# A nanobody against an AraC/XylS-type helix-turn-helix domain

This site posed a problem of mixed chemistry. Its helices and short loops placed greasy side chains beside charged ones and exposed backbone, so a binder had to cover the first kind while leaving the polar groups with partners or access to water. The target was an HTH araC/xylS-type domain-containing protein from Paraglaciecola, and the binder was a 115-residue nanobody (VHH).

Target sequence: MAKPKRFTAKQFTQQLDQVIDSLIEGKHVRPALIQTDVQIRDIAQAFAVNSATLRRWCQEHTALSPRQYLAIYRMGQAKYLLRMGLKPSKVSQRLAFTEHKNFSSVFKRTTNNTPSQFIQNHNNQ

Starting nanobody: QVQLQESGGGLVQAGGSLRLSCAASGSSVSDYTVTWYRQAPGKQREWVATMLFNGFTVYASSVEGRFTLSRDNAKNTVYLQMNSLKPEDTAVYYCNLLDGGRDYWGQGTQVTVSS

Predicted starting complex, target first:
Amino acid sequence: MAKPKRFTAKQFTQQLDQVIDSLIEGKHVRPALIQTDVQIRDIAQAFAVNSATLRRWCQEHTALSPRQYLAIYRMGQAKYLLRMGLKPSKVSQRLAFTEHKNFSSVFKRTTNNTPSQFIQNHNNQ
Amino acid sequence: QVQLQESGGGLVQAGGSLRLSCAASGSSVSDYTVTWYRQAPGKQREWVATMLFNGFTVYASSVEGRFTLSRDNAKNTVYLQMNSLKPEDTAVYYCNLLDGGRDYWGQGTQVTVSS
């Protein structure tokens, strides 16, 4: 029997961001986990729900799937860290990109700029 | 009671620009996830762009690099800046505010891009 959820969009988004941050940070504490991607089921577990419920909540509060949200959140953090002066290699490490998921390729696909091009565009501001 | 009013649509030549506005009353736009959709005649409604509560923006691949979301909290308004417009962008554009399964829609504003 499902219970009514009590999140506002603000509360859900803040909780979701915190869960994603914690999962990424956990990969730094346990280096063997750096080779694994953040999983939607791990996010769902942090909310004490199954993946179907998490997908439904994400759609209701953000109009996005959990996978879309995760991708956008990590790239937003990447943009912020690049603007603060971290080198692309440091940003990749800090956001726990694996060798299998090249940070520069994902960044370019998502933002239409390489990390270096993004830094140059920011410096011209 | 939240009410939304879209504006800024019109007729524009291909390559031109328009700025759509979504003005809210009855609540602050900063309390919601803000989404734009569009619908061409005879087609399904298509997601265009979302502004998340944390300020991050995401765009459909068909509009990425050409459309930009922004928000003016003092005017309680969200904007969709549309540049390099193409005939394929012709549609009625709708603003939508989401709050935990409740959502509010405007009436829509027509954008027509001529070749």

All structures and binding outcomes here were predictions, with no affinity measurements behind them. Numbering runs sequentially along each chain and follows no antibody scheme.

In the starting model, the binder's CDR2 lay against target Lys10, Thr13, Asp17 and the helix running from Tyr69 to Gly76. CDR1 and CDR3 met target His61 and Thr62, with CDR3 also reaching Ala9 and Ala63. Each round modified the best design so far and was compared with it.

## The His61 helix end and the Leu64 patch

Round 1 modified the binder through threonine 33 to asparagine, leucine 98 to glutamate and glycine 100 to arginine, and its predicted affinity fell steeply. Binder Thr33 and Gly100 had hydrogen-bonded to target His61, while Leu98 had rested on His61, Thr62 and Ala63. The variant could not be placed reliably on the target. All three substitutions affected the same small area, and none could be blamed individually.

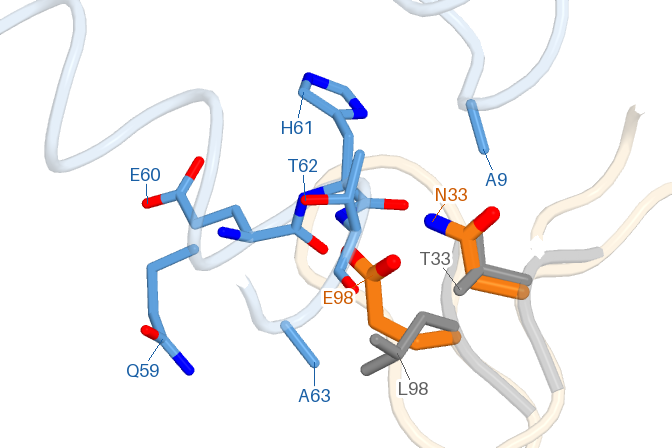
Leucine 98 to glutamate and threonine 33 to asparagine, overlaid on the earlier pose near target His61, Thr62 and Ala63, with old side chains gray, new ones orange and target residues blue. In every panel, a dashed line is a polar contact in that particular model; the text follows the consensus of the predictions, so the two can differ.

In round 2, valine 58 to alanine boosted predicted binding. The smaller CDR2 side chain still touched target Leu64 and Ile72, and binder Trp47 now reached Leu64 too. Trimming the branched valine may have let the surfaces settle closer together. Ala58 was carried forward.

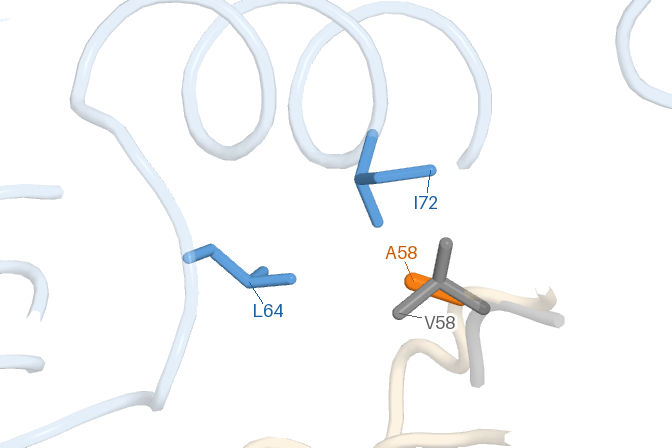
Valine 58 to alanine, beside target Leu64 and Ile72.

Round 3 tried leucine 52 to phenylalanine, which badly hurt modelled binding. Binder Leu52 had nestled among target Thr62, Leu64 and Tyr69, but the variant found no dependable binding position. Both side chains are hydrophobic, so the likely difficulty was fitting a larger, flat ring into the leucine's space.

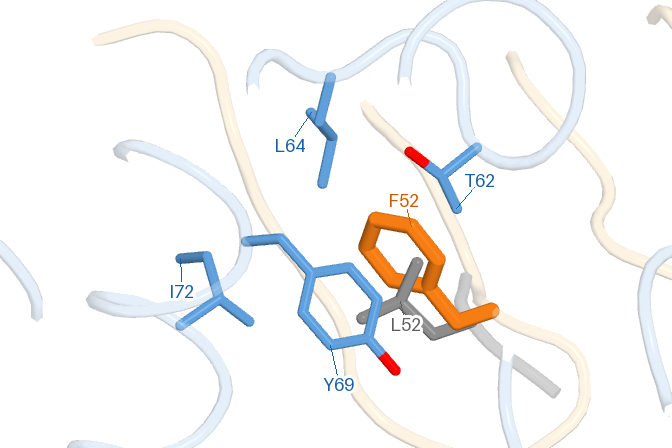
Leucine 52 to phenylalanine, overlaid on the earlier pose among target Thr62, Leu64, Tyr69 and Ile72.

Round 4 altered CDR3 through glycine 100 to leucine, and predicted affinity dropped sharply. The backbone of binder Gly100 had hydrogen-bonded to target His61, whereas the leucine variant gave no convincing complex. Glycine permits close approaches and backbone angles that other residues resist, and the loop probably relied on that freedom.

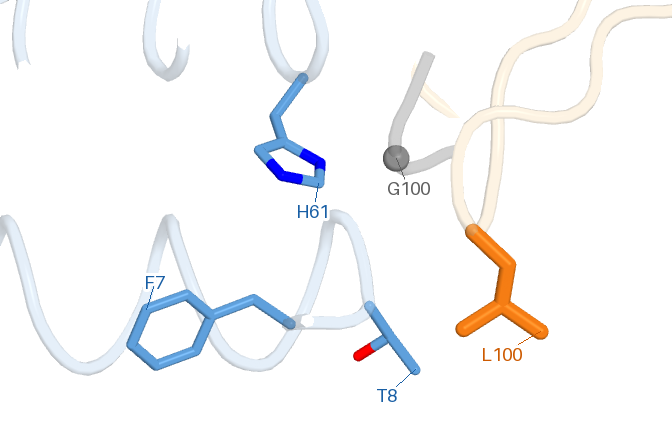
Glycine 100 to leucine, near target Phe7, Thr8 and His61.

In round 5, leucine 98 to lysine strengthened computed binding. Leucine had touched target Glu60 through Ala63, while lysine touched only Ala63. The backbone of binder Gly101 gained a hydrogen bond to target Glu60, although binder Thr33 left target Thr62 and binder Phe53 left target Thr13. A flexible, positive side chain may have suited the neighbourhood of Glu60, but no salt bridge appeared. Lys98 was kept.

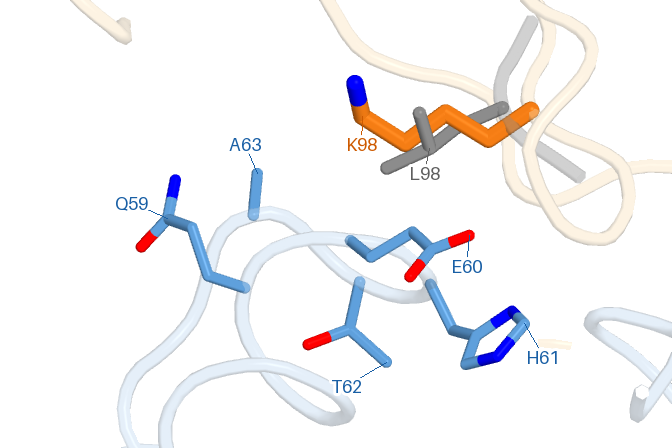
Leucine 98 to lysine, beside the target stretch from Gln59 to Ala63.

## The Tyr73 helix and the Ala9 to Thr13 surface

Round 6 brought phenylalanine 56 to valine, which was predicted to hurt binding greatly. The binder's ring had spread across target Ile72, Tyr73 and Gly76, whereas valine only grazed Ile72. Binder Asn54 also lost its hydrogen bond to target Asp17, and new contacts at target Thr62 and Ala63 did not compensate. A glycine leaves a flat opening on a helix, which valine was probably too short to cover.

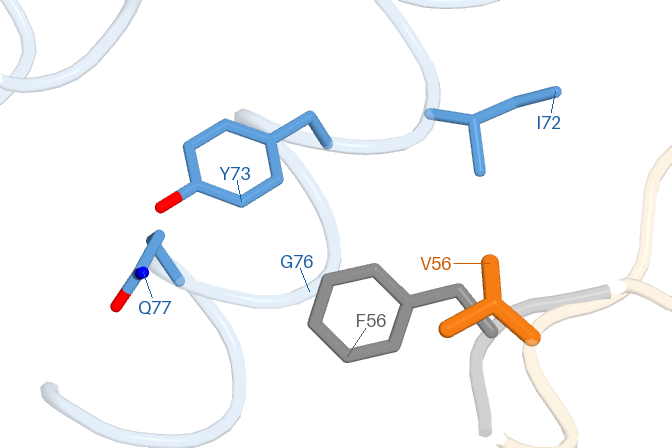
Phenylalanine 56 to valine, against target Ile72, Tyr73, Gly76 and Gln77.

Round 7 combined phenylalanine 53 to serine, alanine 58 to glycine and glycine 101 to arginine, and predicted affinity rose. The binder shifted on the target. Ser53 hydrogen-bonded to target Thr13, replacing the ring's contacts with Ala9 and Lys10. Those target residues found new partners in CDR1, as Tyr32 settled on Ala9 and Asp31 formed a salt bridge with Lys10.

Binder Gly58 only brushed target Ile72, and Arg101 had no lasting contact, giving up the bond to target Glu60. Binder Trp47 left target Leu64, and binder Thr33 and Thr50 lost hydrogen bonds to the target backbone. The new polar pairings may have outweighed these losses, but no single substitution could be credited. All three were carried forward.

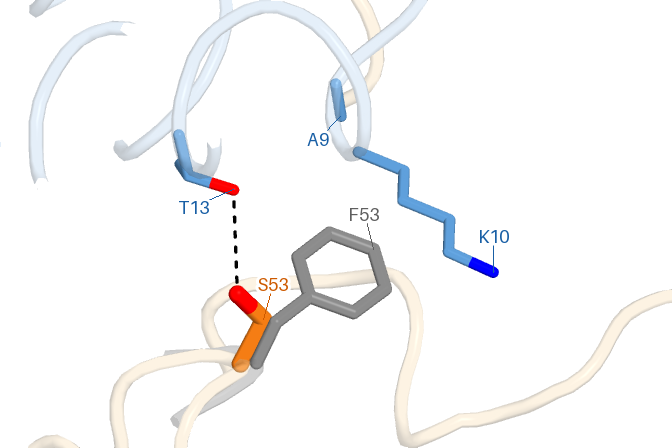
Phenylalanine 53 to serine, near target Ala9, Lys10 and Thr13.

In round 8, aspartate 99 to phenylalanine greatly reduced predicted binding. Binder Asp99 had touched target Ala9 and hydrogen-bonded to its backbone, while phenylalanine leaned on Thr8 instead. CDR1 lost its hold on target Ala9 and Lys10, although some earlier contacts returned. Backbone NH groups near the start of a helix often welcome a carboxylate, a role the ring could not have filled.

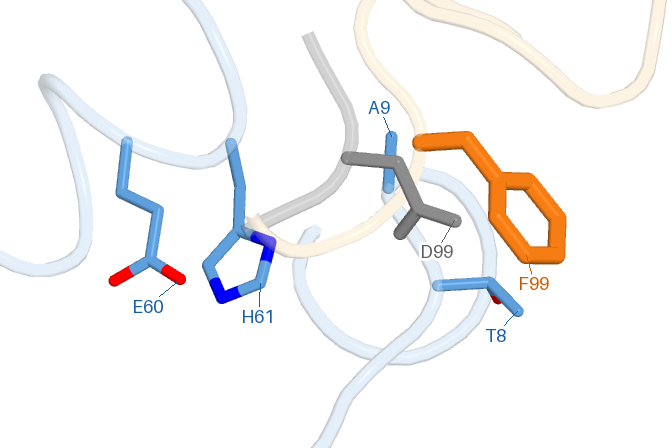
Aspartate 99 to phenylalanine, with target Thr8, Ala9, Glu60 and His61.

Round 9 tested phenylalanine 56 to leucine, which severely weakened modelled binding. In the best design so far, the ring covered target Tyr73, Gly76 and Gln77. Leucine reached only Ile72 and Tyr73, and the binder moved, regaining contacts around target His61 and Leu64 while losing those of CDR1 with Ala9 and Lys10. Hydrophobicity alone was apparently insufficient here.

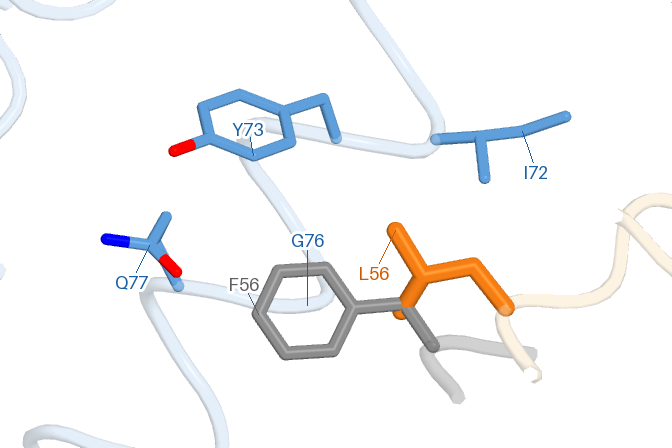
Phenylalanine 56 to leucine, against target Ile72, Tyr73, Gly76 and Gln77.

## The Lys79 edge and the surfaces under the three loops

Round 10 modified the binder through tyrosine 59 to phenylalanine, and its predicted affinity held steady. The tyrosine had only skimmed target Lys79, and phenylalanine made no persistent contact. The hydroxyl seemed to contribute little at this edge, and Tyr59 stayed.

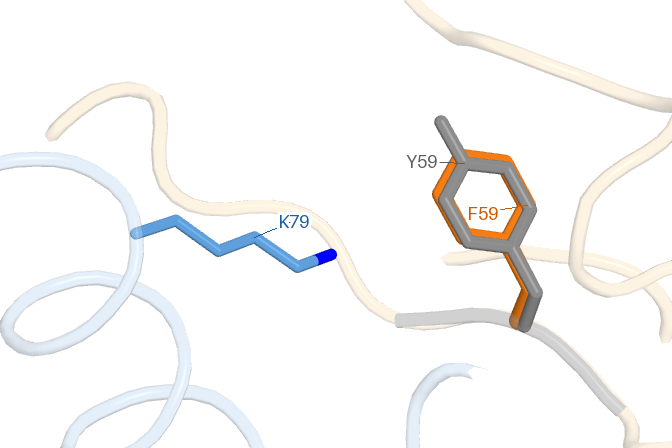
Tyrosine 59 to phenylalanine, near target Lys79.

In round 11, tyrosine 32 to serine, serine 53 to aspartate and glycine 100 to leucine together cut computed binding heavily. Binder Ser32 lost the tyrosine's contact with target Ala9, while Asp53 preserved the hydrogen bond to Thr13. Binder Leu100 touched target Thr8 but lacked glycine's backbone bonds to Glu60 and His61. Leucine had already been damaging alone in round 4, which made it a likely contributor.

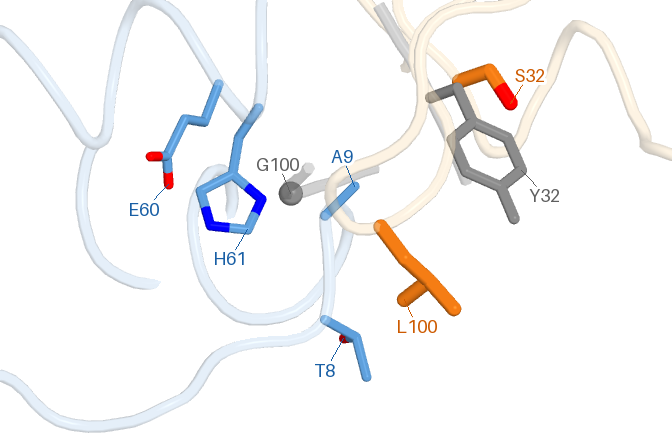
Glycine 100 to leucine and tyrosine 32 to serine, with target Thr8, Ala9, Glu60 and His61.

Round 12 turned to phenylalanine 56 to methionine, which was very harmful to predicted binding. Methionine kept target Tyr73 but missed Gly76 and Gln77, and the binder shifted with the same gains and losses elsewhere as in round 9. Since valine, leucine and methionine all fell short, the patch appeared to need the breadth of a flat ring.

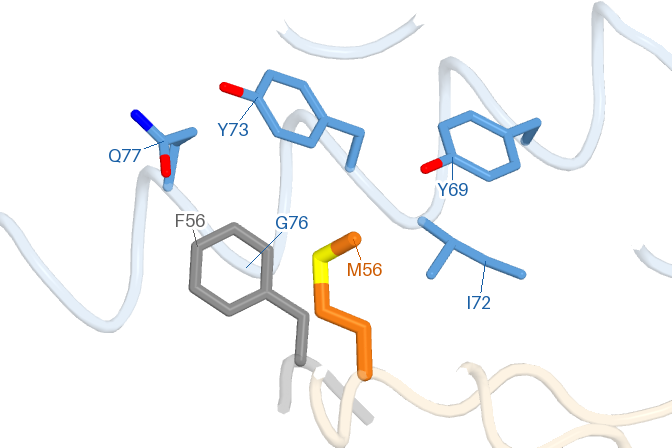
Phenylalanine 56 to methionine, along the target helix from Tyr69 to Gln77.

Round 13 applied serine 53 to aspartate alone, and expected affinity stayed about level. Aspartate maintained the hydrogen bond to target Thr13 but brought a negative charge close to target Asp17. Binder Thr50 gained contact with target Leu64, while packing against Lys10 and Ala9 diminished. The result suggested that the other two substitutions accounted for most of the loss in round 11. Ser53 was retained.

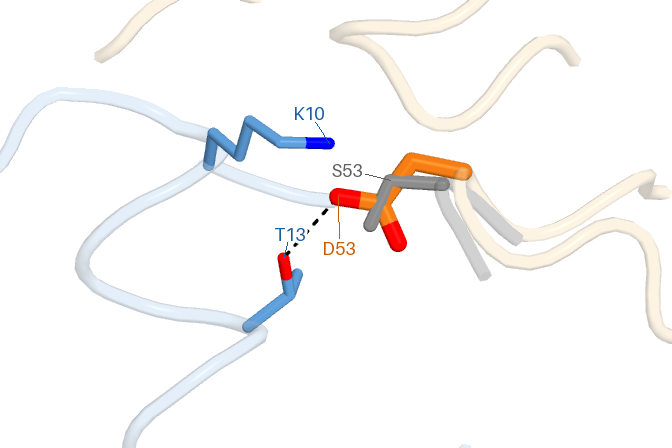
Serine 53 to aspartate, beside target Lys10 and Thr13.

In round 14, threonine 33 to arginine sharply reduced modelled binding. Binder Thr33 had sat against target Thr62, and with arginine no trustworthy arrangement of the complex emerged. A long, charged side chain probably had no room there. Asparagine had also been part of a poor variant in round 1, though never tested alone.

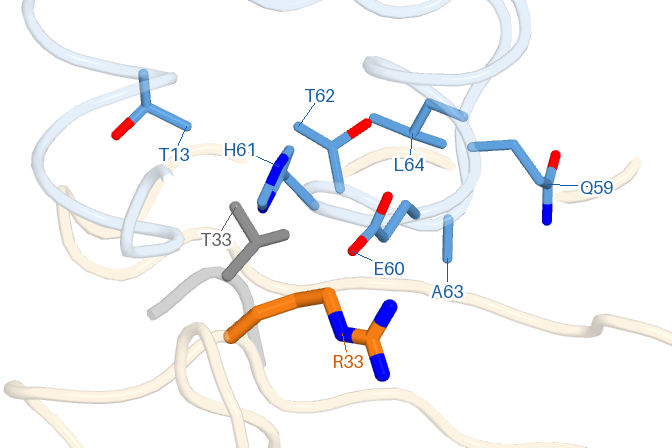
Threonine 33 to arginine, near target Thr13 and the stretch from Gln59 to Leu64.

Round 15 examined lysine 98 to tryptophan, which was computed to impair binding severely. Binder Lys98 had by then lain along target Glu60, His61 and Ala63, but the tryptophan variant could not be docked with confidence. The site had accommodated leucine and lysine, so the rigid bulk of the indole was a more likely cause than the lost charge alone.

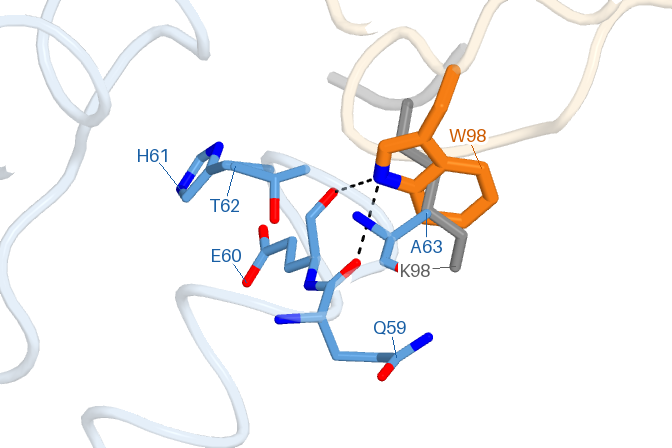
Lysine 98 to tryptophan, beside target Glu60, His61, Thr62 and Ala63.

Round 16 changed the binder through serine 53 to alanine, tyrosine 59 to tryptophan and lysine 98 to tryptophan, and predicted affinity fell a long way. Alanine removed the hydroxyl that had bonded to target Thr13, and no reliable complex was obtained. Trp98 had done comparable damage by itself, so little could be learned about the other two substitutions.

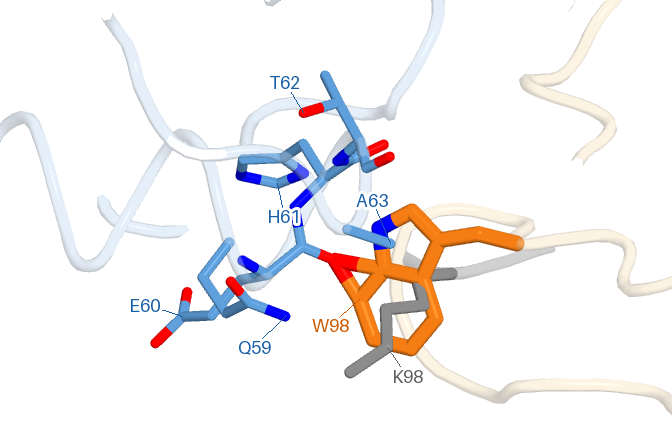
Lysine 98 to tryptophan, with the target stretch from Gln59 to Ala63.

## The rim at Asp17 and Tyr73

In round 17, asparagine 54 to proline did not appreciably alter predicted binding. Both residues made only glancing contact with target Asp17 and Tyr73, so the amide seemed dispensable in this pose. Binder Ser53 lost its hydrogen bond to target Thr13 without an evident cost, which the contacts did not explain. Asn54 stayed.

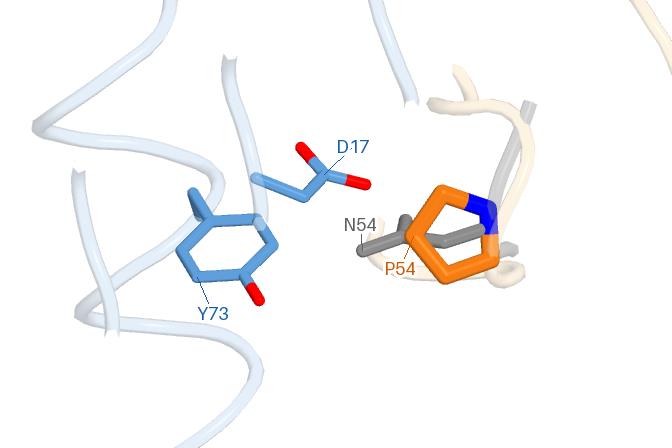
Asparagine 54 to proline, near target Asp17 and Tyr73.

Round 18 tried asparagine 54 to tryptophan, which hurt modelled binding badly. Asparagine had lightly touched target Asp17 and Tyr73, yet the variant had no well-defined position on the target. Given that proline was tolerated, the space probably admitted only compact residues.

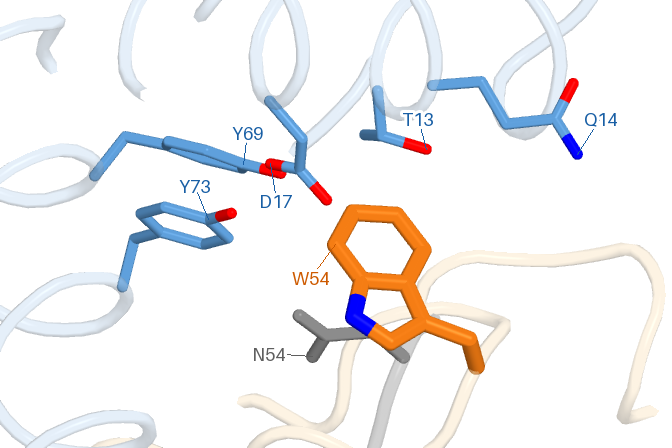
Asparagine 54 to tryptophan, among target Thr13, Gln14, Asp17, Tyr69 and Tyr73.

## The whole interface

The best design overall came from round 7. It had a confidently modelled interface and was predicted to bind far better than the start, from which it differed by phenylalanine 53 to serine, valine 58 to glycine, leucine 98 to lysine and glycine 101 to arginine.

Final nanobody: QVQLQESGGGLVQAGGSLRLSCAASGSSVSDYTVTWYRQAPGKQREWVATMLSNGFTGYASSVEGRFTLSRDNAKNTVYLQMNSLKPEDTAVYYCNLKDGRRDYWGQGTQVTVSS

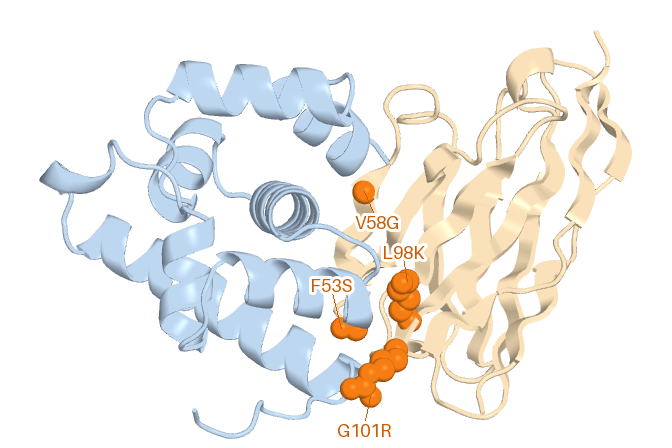
The final complex, with the target pale blue, the binder pale orange and side chains that differ from the start shown as orange spheres.

On the target's Tyr69 to Gln77 helix, the predictions favored a flat aromatic ring at binder position 56, leucine at 52 and a small residue at 58. Around target Glu60 to Ala63, they favored compact Thr33, slender Lys98 and glycine at 100, whose backbone supplied hydrogen bonds. At target Ala9, they favored binder Asp99 as a partner for the backbone.

Binder Asp31 on target Lys10, Tyr32 on Ala9, Thr50 on Ile72 and framework Glu64 on Thr111 and Asn112 completed the modelled interface, though none was tested alone. Position 53 accepted serine or aspartate opposite target Thr13, and conservative change at 59 made little difference.

The predictions argued against aliphatic replacements for Phe56 and against added bulk at binder positions 33, 52, 54, 98, 99 and 100. They favored a binder with one broad ring over target Gly76 and compact or flexible neighbours that let its loops lie close to the target backbone.